# Designing a minibinder against an HPF/RaiA family protein

A proline sits in the loop just beyond the first strand of our target, an HPF/RaiA family ribosome-associated protein from Neiella. The starting minibinder, 76 residues long, pairs its own first strand with that strand and reaches the proline, while its second helix faces nearby basic residues. All structures and outcomes here are model predictions, so experiments might show something different.

Target: MLIVLQSAGAPLTPSLEDYIRRRINFSLARFSNEVRKIKVRVSDTAGAGGSYVKRCLIKVSLKNNADVTIEDVQDKAVLAVDRAAHRAKKTLLRRLTQRRRKNRFQGSRFSHSAA

Starting binder: METLDELIERLKELFEELKKTGKVSKELEEVMDKIEDLFDENGPDDVLMVFEIVDGFARFRLNVGDMIIIFSFKIQ

Folding the sequences together gives this model.
Amino acid sequence: MLIVLQSAGAPLTPSLEDYIRRRINFSLARFSNEVRKIKVRVSDTAGAGGSYVKRCLIKVSLKNNADVTIEDVQDKAVLAVDRAAHRAKKTLLRRLTQRRRKNRFQGSRFSHSAA
Amino acid sequence: METLDELIERLKELFEELKKTGKVSKELEEVMDKIEDLFDENGPDDVLMVFEIVDGFARFRLNVGDMIIIFSFKIQ
Repeated sequence: MLIVLQSAGAPLTPSLEDYIRRRINFSLARFSNEVRKIKVRVSDTAGAGGSYVKRCLIKVSLKNNADVTIEDVQDKAVLAVDRAAHRAKKTLLRRLTQRRRKNRFQGSRFSHSAA
Repeated sequence: METLDELIERLKELFEELKKTGKVSKELEEVMDKIEDLFDENGPDDVLMVFEIVDGFARFRLNVGDMIIIFSFKIQ
């Protein structure tokens, strides 16, 4: 499964990078057959009162479905990653387990998507 | 379709331009997207690509199984 990490202005320390990789695999690797890539962007953003908070954006590119985009903002990067990964998992469960198992009538509509 | 070796050589050239200009070009983004495309469906399970620019330093890393490719440099 391809994971892409990006940051501008907020350092990806080795510990944070390793944490993101493990958390994404723990939450999302079960969907790897449906997933083209997972892009995670961590950045600083302005919070109430002028202090900075951490934003985590997770974009899951799917082979045969629209992308899933989750954004979470917390006072700590690890917490923003945790919450975004959890919400992405819940969204993917709803999108993938419910729809694919029942698409007998729409089989031909997938003929030109994902290999 | 370009091979990984060809894409990495082009990436090196584009990183020299980034080092000199401080700008992430459209072609640099396109080359990184092509590298991603090599691994997004049929690659090994253990692929990680990192690209960051922080405090005037740029870092790129590509892990594919046991293979690691790293570029790190100060932007002028």

Each step changes the incumbent, the best design so far. Residues are the binder's unless identified as the target's.

## Isoleucine in place of Glu52, proline in place of Ile53, phenylalanine in place of Arg59

Are these changes neutral for binding?

Result: No, they are predicted to be detrimental. In the incumbent, Glu52 and Arg59 hydrogen-bond to the backbone of target Leu12, and Arg59 pairs with target Glu17. Their nonpolar replacements can do neither, and proline may distort the strand. No reliable pose emerges.

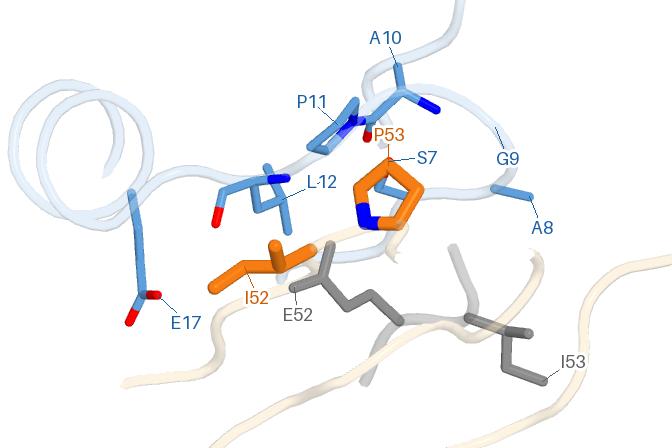
Isoleucine and proline (orange) in place of Glu52 and Ile53 (gray), overlaid on the incumbent's pose beside target Ser7 and Leu12 (blue). Here and below, any dashes link polar atoms that lie close in one sampled model; some don't hold up in repeat predictions, and the text doesn't count them.

## Phenylalanine in place of both Met49 and Val50, glutamate in place of Arg59

Does this variant outperform the incumbent at binding?

Result: No, it is expected to underperform. Its placement is uncertain, but two rings may crowd the strand pairing around target Leu5, and the new glutamate could repel target Glu17.

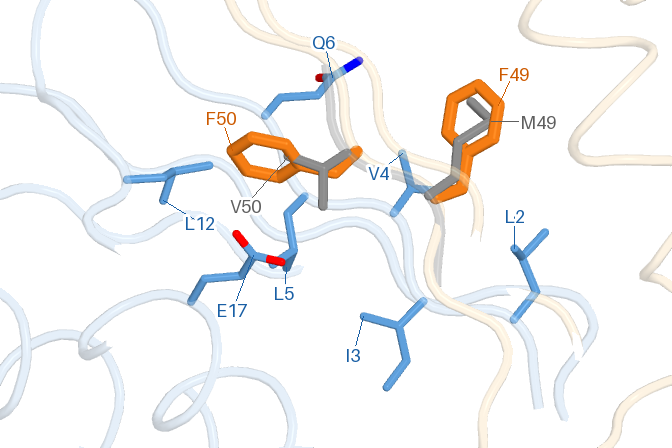
Phenylalanines in place of Met49 and Val50, overlaid on the incumbent's pose near target Ile3 and Leu5.

## Tyrosine in place of Glu36, phenylalanine in place of Met49

Is this pair likely to reinforce the interaction?

Result: No, the prediction is that it undermines it. On the second helix, Glu36 rests against target Leu2 and Val4 and forms a salt bridge with target Lys37. Lost charge or added bulk could be responsible, though the new contacts are unknown.

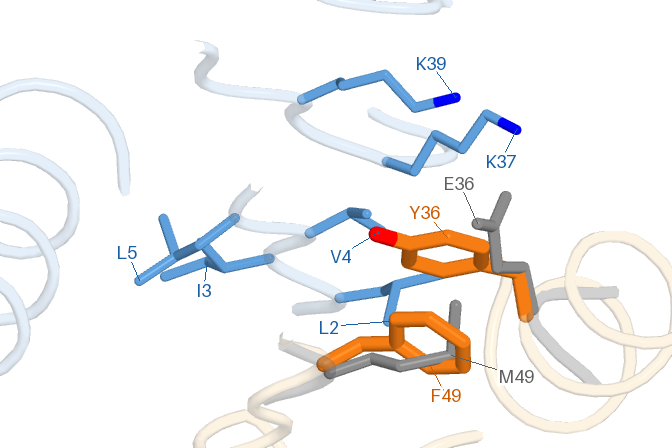
Tyrosine and phenylalanine in place of Glu36 and Met49, overlaid on the incumbent's pose near target Val4 and Lys37.

## Asparagine in place of Asp45, histidine in place of Arg59, methionine in place of Arg61

Do these changes affect binding?

Result: They seem to: modelled binding weakens. No dependable arrangement appears. Loop residue Asp45 meets target Met1 through its backbone, which asparagine retains, so the likelier cost is removing both second-strand arginines that pair with target Glu17.

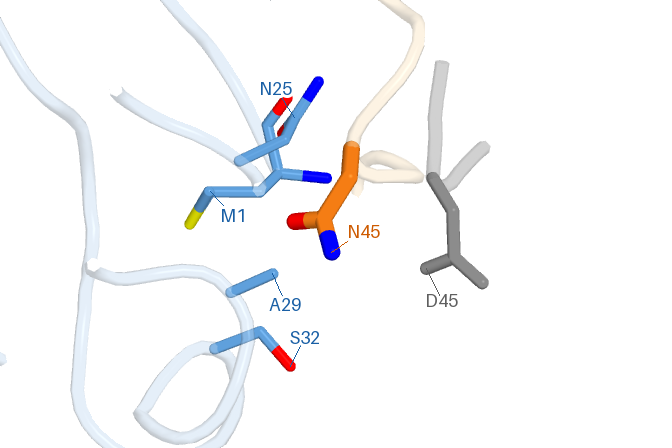
Asparagine in place of Asp45, overlaid on the incumbent's pose near target Met1.

## Valine in place of Glu36, aspartate in place of Leu48, leucine in place of Glu52

Is the computed effect on affinity enhancing, neutral or detrimental?

Result: Detrimental. Leu48 lies against target Ile3 and Leu5, a greasy setting probably unsuited to aspartate. Both glutamates also give up their polar groups, and the variant cannot be placed reliably.

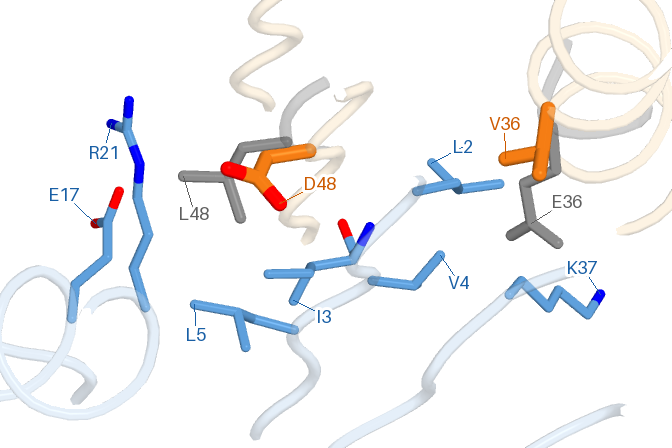
Valine and aspartate in place of Glu36 and Leu48, overlaid on the incumbent's pose near target Ile3 and Leu5.

## Glutamine in place of Glu36, arginine in place of Glu41, phenylalanine in place of Arg61

Does this variant represent an improvement in binding?

Result: No, a predicted regression. The original residues form salt bridges with target Lys37, Arg36 and Glu17, respectively. Removing or reversing those charges plausibly hurts, although the new geometry is unresolved.

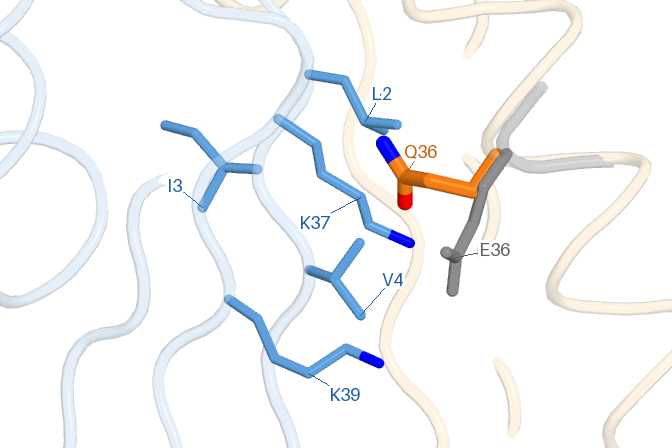
Glutamine in place of Glu36, overlaid on the incumbent's pose near target Lys37 and Lys39.

## Leucine in place of Phe39, tyrosine in place of Asp40

Is this pair neutral as far as binding goes?

Result: No, it is modelled as beneficial. Position 40, on the second helix, loses its salt bridge to target Arg36 but still leans on that residue, perhaps because a ring offers arginine a broad face. Position 39 makes no lasting target contact before or after. Both changes carry forward.

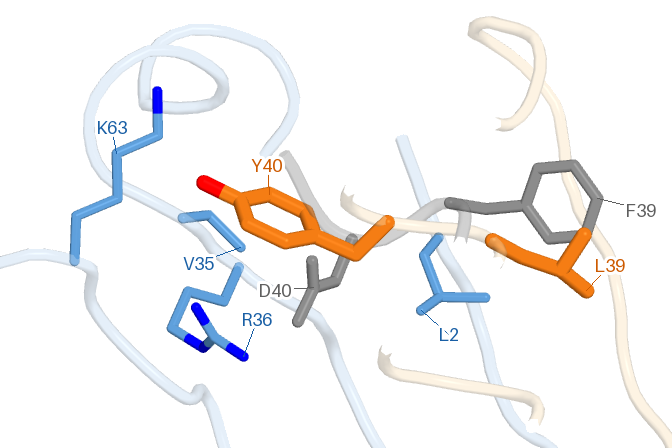
Leucine and tyrosine in place of Phe39 and Asp40, with target Leu2, Arg36 and Lys63.

## Valine in place of both Glu36 and Glu52, arginine in place of Phe51

Does this variant bind better than the new incumbent?

Result: No, it is predicted to underperform by a wide margin. Valines cannot reproduce the glutamates' bonds to target Lys37, Lys39 and Leu12, and arginine adds charge to the pairing strand. Without a trustworthy pose, these remain possible causes.

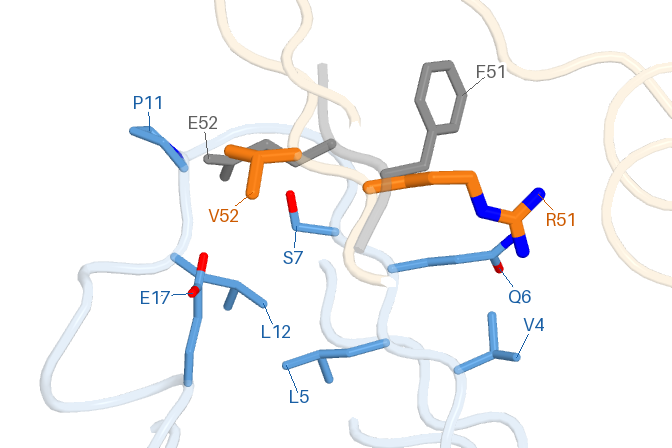
Arginine and valine in place of Phe51 and Glu52, with target Leu5, Ser7 and Leu12.

## Lysine in place of Leu48, proline in place of Glu52

Are these changes likely to reinforce the interaction?

Result: No, they are expected to undermine it severely. No clear placement emerges. Lysine would bring charge to target Ile3 and Leu5, while proline removes the side-chain bond to target Leu12 and may bend the strand.

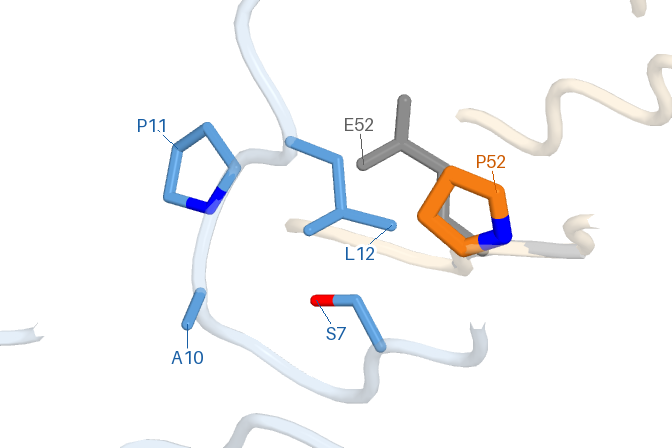
Proline in place of Glu52, overlaid on the incumbent's pose near target Ser7 and Leu12.

## Serine in place of Glu52, valine in place of Ile53, alanine in place of Val54

Does this trio affect binding?

Result: It seems to: computed binding improves greatly. Ser52 still touches target Leu12 but hydrogen-bonds to target Ser7 instead. Val53 preserves the backbone pairing, and Ala54 nestles against target Gly9, Ala10 and Pro11. At the strand's other end, Asp46 and Val47 gain hydrogen bonds to target Met1, suggesting that smaller side chains let the whole strand settle. All three changes stay.

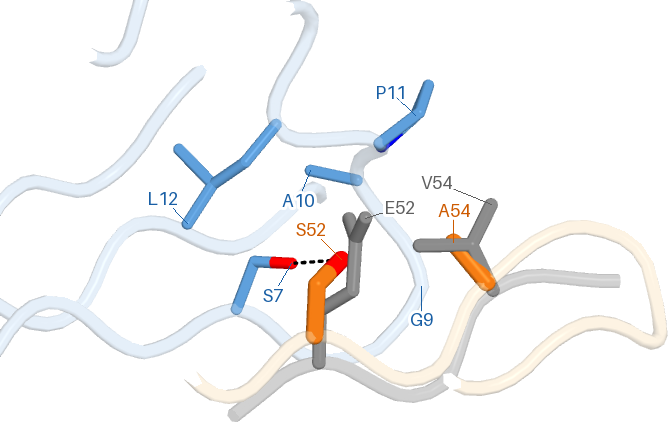
Serine and alanine in place of Glu52 and Val54, with target Ser7, Pro11 and Leu12.

## Methionine in place of Glu36, serine in place of Ile70, leucine in place of Ile75

How would you classify the predicted effect on affinity: enhancing, neutral or detrimental?

Result: Enhancing. Met36 gives up the salt bridges to target Lys37 and Lys39 but covers target Leu2 as well as Val4, a plausible fit for a flexible nonpolar chain. Asp37 now pairs with target Lys37, and Glu29 engages target Gln6 and Arg41. Positions 70 and 75 lack persistent contacts but could contribute indirectly. All three changes join the incumbent.

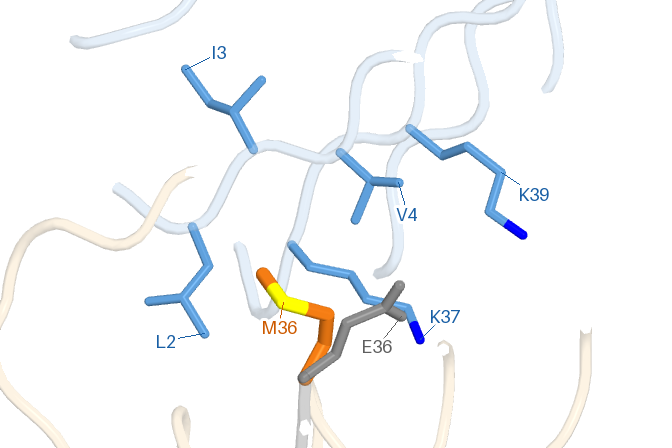
Methionine in place of Glu36, with target Leu2, Val4 and Lys37.

## Methionine in place of Val47, tyrosine in place of Phe51, glycine in place of Ala54

Is this variant an improvement in binding?

Result: No, a large computed regression. Val47 and Phe51 pair with the target's backbone, and Ala54 touches target Gly9 and Pro11. Glycine removes that methyl group and may loosen the strand, but the uncertain pose leaves the cause open.

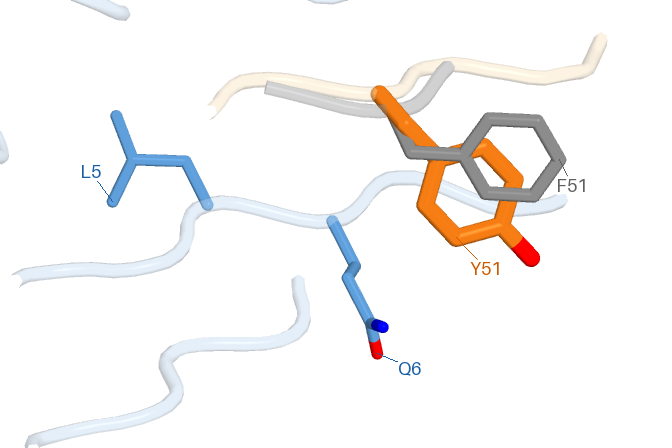
Tyrosine in place of Phe51, with target Leu5 and Gln6.

## Glutamine in place of Leu39, methionine in place of Leu48, alanine in place of Val53

Is this combination neutral for binding?

Result: No, it is modelled as detrimental. Met48 keeps contact with target Leu5 and Arg21 but loses target Ile3, and Ala53 loses the backbone bonds to target Ser7 and Gly9, perhaps because alanine favors strands less than valine does. Position 39 only grazes the target either way.

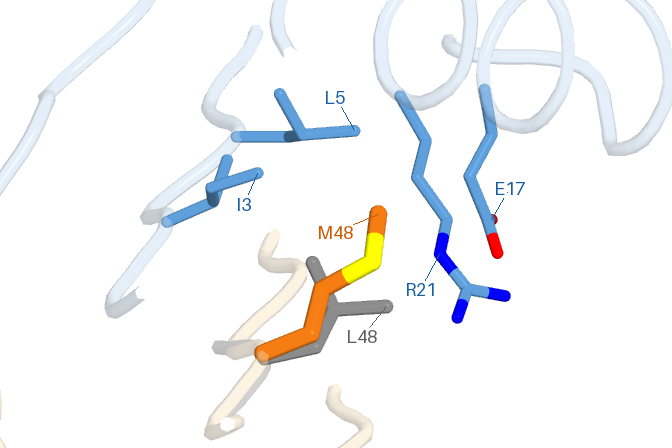
Methionine in place of Leu48, with target Ile3, Leu5 and Arg21.

## Glutamine in place of Asp37, alanine in place of Val50, aspartate in place of Ser52

Does this variant outperform the incumbent?

Result: No, its predicted binding falls far short. Gln37 trades salt bridges with target Arg36 and Lys37 for a hydrogen bond to the arginine, and Asp33 loses its bridge to target Lys39. Ala50 scarcely reaches valine's partners, target Leu5 and Glu17. Asp52 bonds to the backbone of target Leu12 instead of target Ser7, as glutamate did.

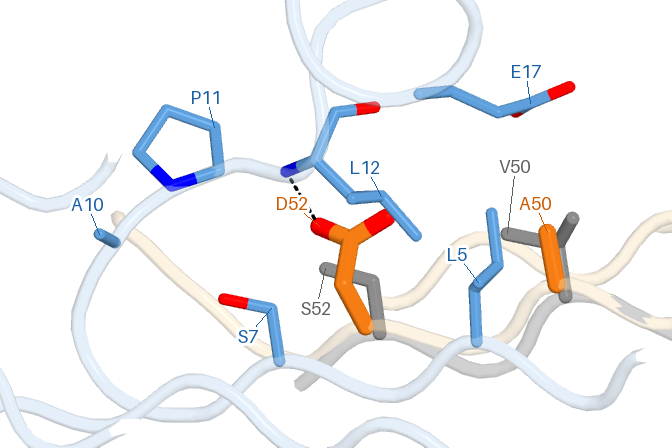
Alanine and aspartate in place of Val50 and Ser52, with target Leu5, Ser7 and Leu12.

## Glutamine in place of both Glu29 and Ala54, isoleucine in place of Val50

Do these changes make a difference to binding?

Result: Apparently so: computed binding weakens. Gln29 still hydrogen-bonds but loses the salt bridges to target Lys39 and Arg41. Ile50 keeps valine's partners. Gln54 leaves target Gly9 and bonds to the backbone of target Leu12, while Ser52 and Asp33 lose bonds to target Ser7 and Lys39, respectively.

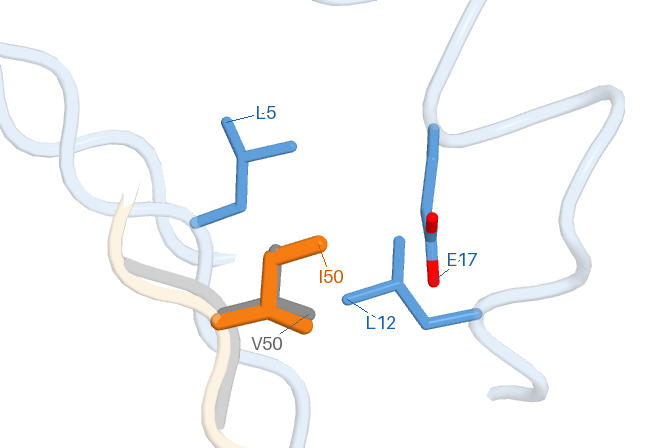
Isoleucine in place of Val50, with target Leu5, Leu12 and Glu17.

## Proline in place of Ser52, isoleucine in place of Val53

Is the interaction likely to be reinforced by this pair?

Result: No, it is predicted to be greatly undermined. The pose is unreliable. Since isoleucine at 53 supports backbone pairing in an earlier incumbent, suspicion falls on proline, which lacks both serine's hydroxyl and a backbone NH.

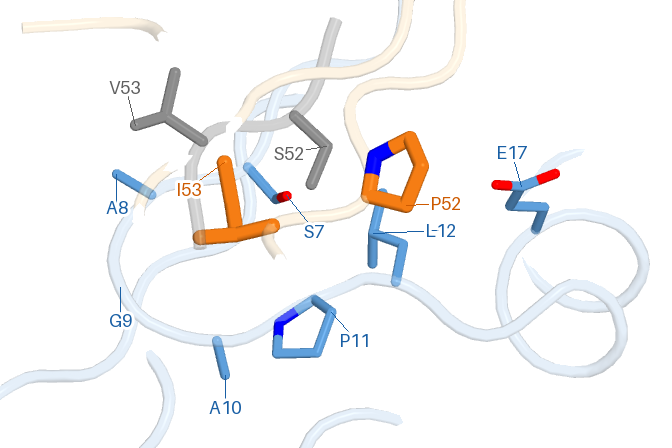
Proline and isoleucine in place of Ser52 and Val53, with target Ser7, Gly9 and Leu12.

## What does this target want from a binder?

The best design carries Met36, Leu39, Tyr40, Ser52, Val53, Ala54, Ser70 and Leu75, and is predicted to bind far better than the start.

Its sequence: METLDELIERLKELFEELKKTGKVSKELEEVMDKIMDLLYENGPDDVLMVFSVADGFARFRLNVGDMIISFSFKLQ

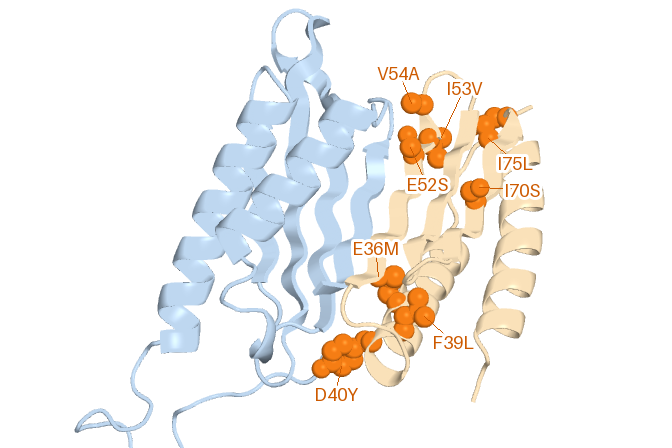
The whole final complex, with the target pale blue, the binder pale orange and side chains that differ from the start as orange spheres.

Every step bundles changes, so individual preferences are inferences. The predictions favor backbone pairing from binder positions 45 to 53 along target Met1 to Gly9, with nonpolar Leu48 and Val50 covering target Leu5. Near the target's proline, they favor compact residues: serine at 52, strand-forming valine at 53 and alanine at 54.

On the helix, they favor methionine at 36 over target Leu2 and Val4, tyrosine at 40 against target Arg36, and acids at 29, 33 and 37 facing the target's basic residues. The second strand keeps Arg61 opposite target Glu17. They disfavor combinations that put proline in the pairing strand, place charge at 48, shrink Val50 or strip away the arginines at 59 and 61.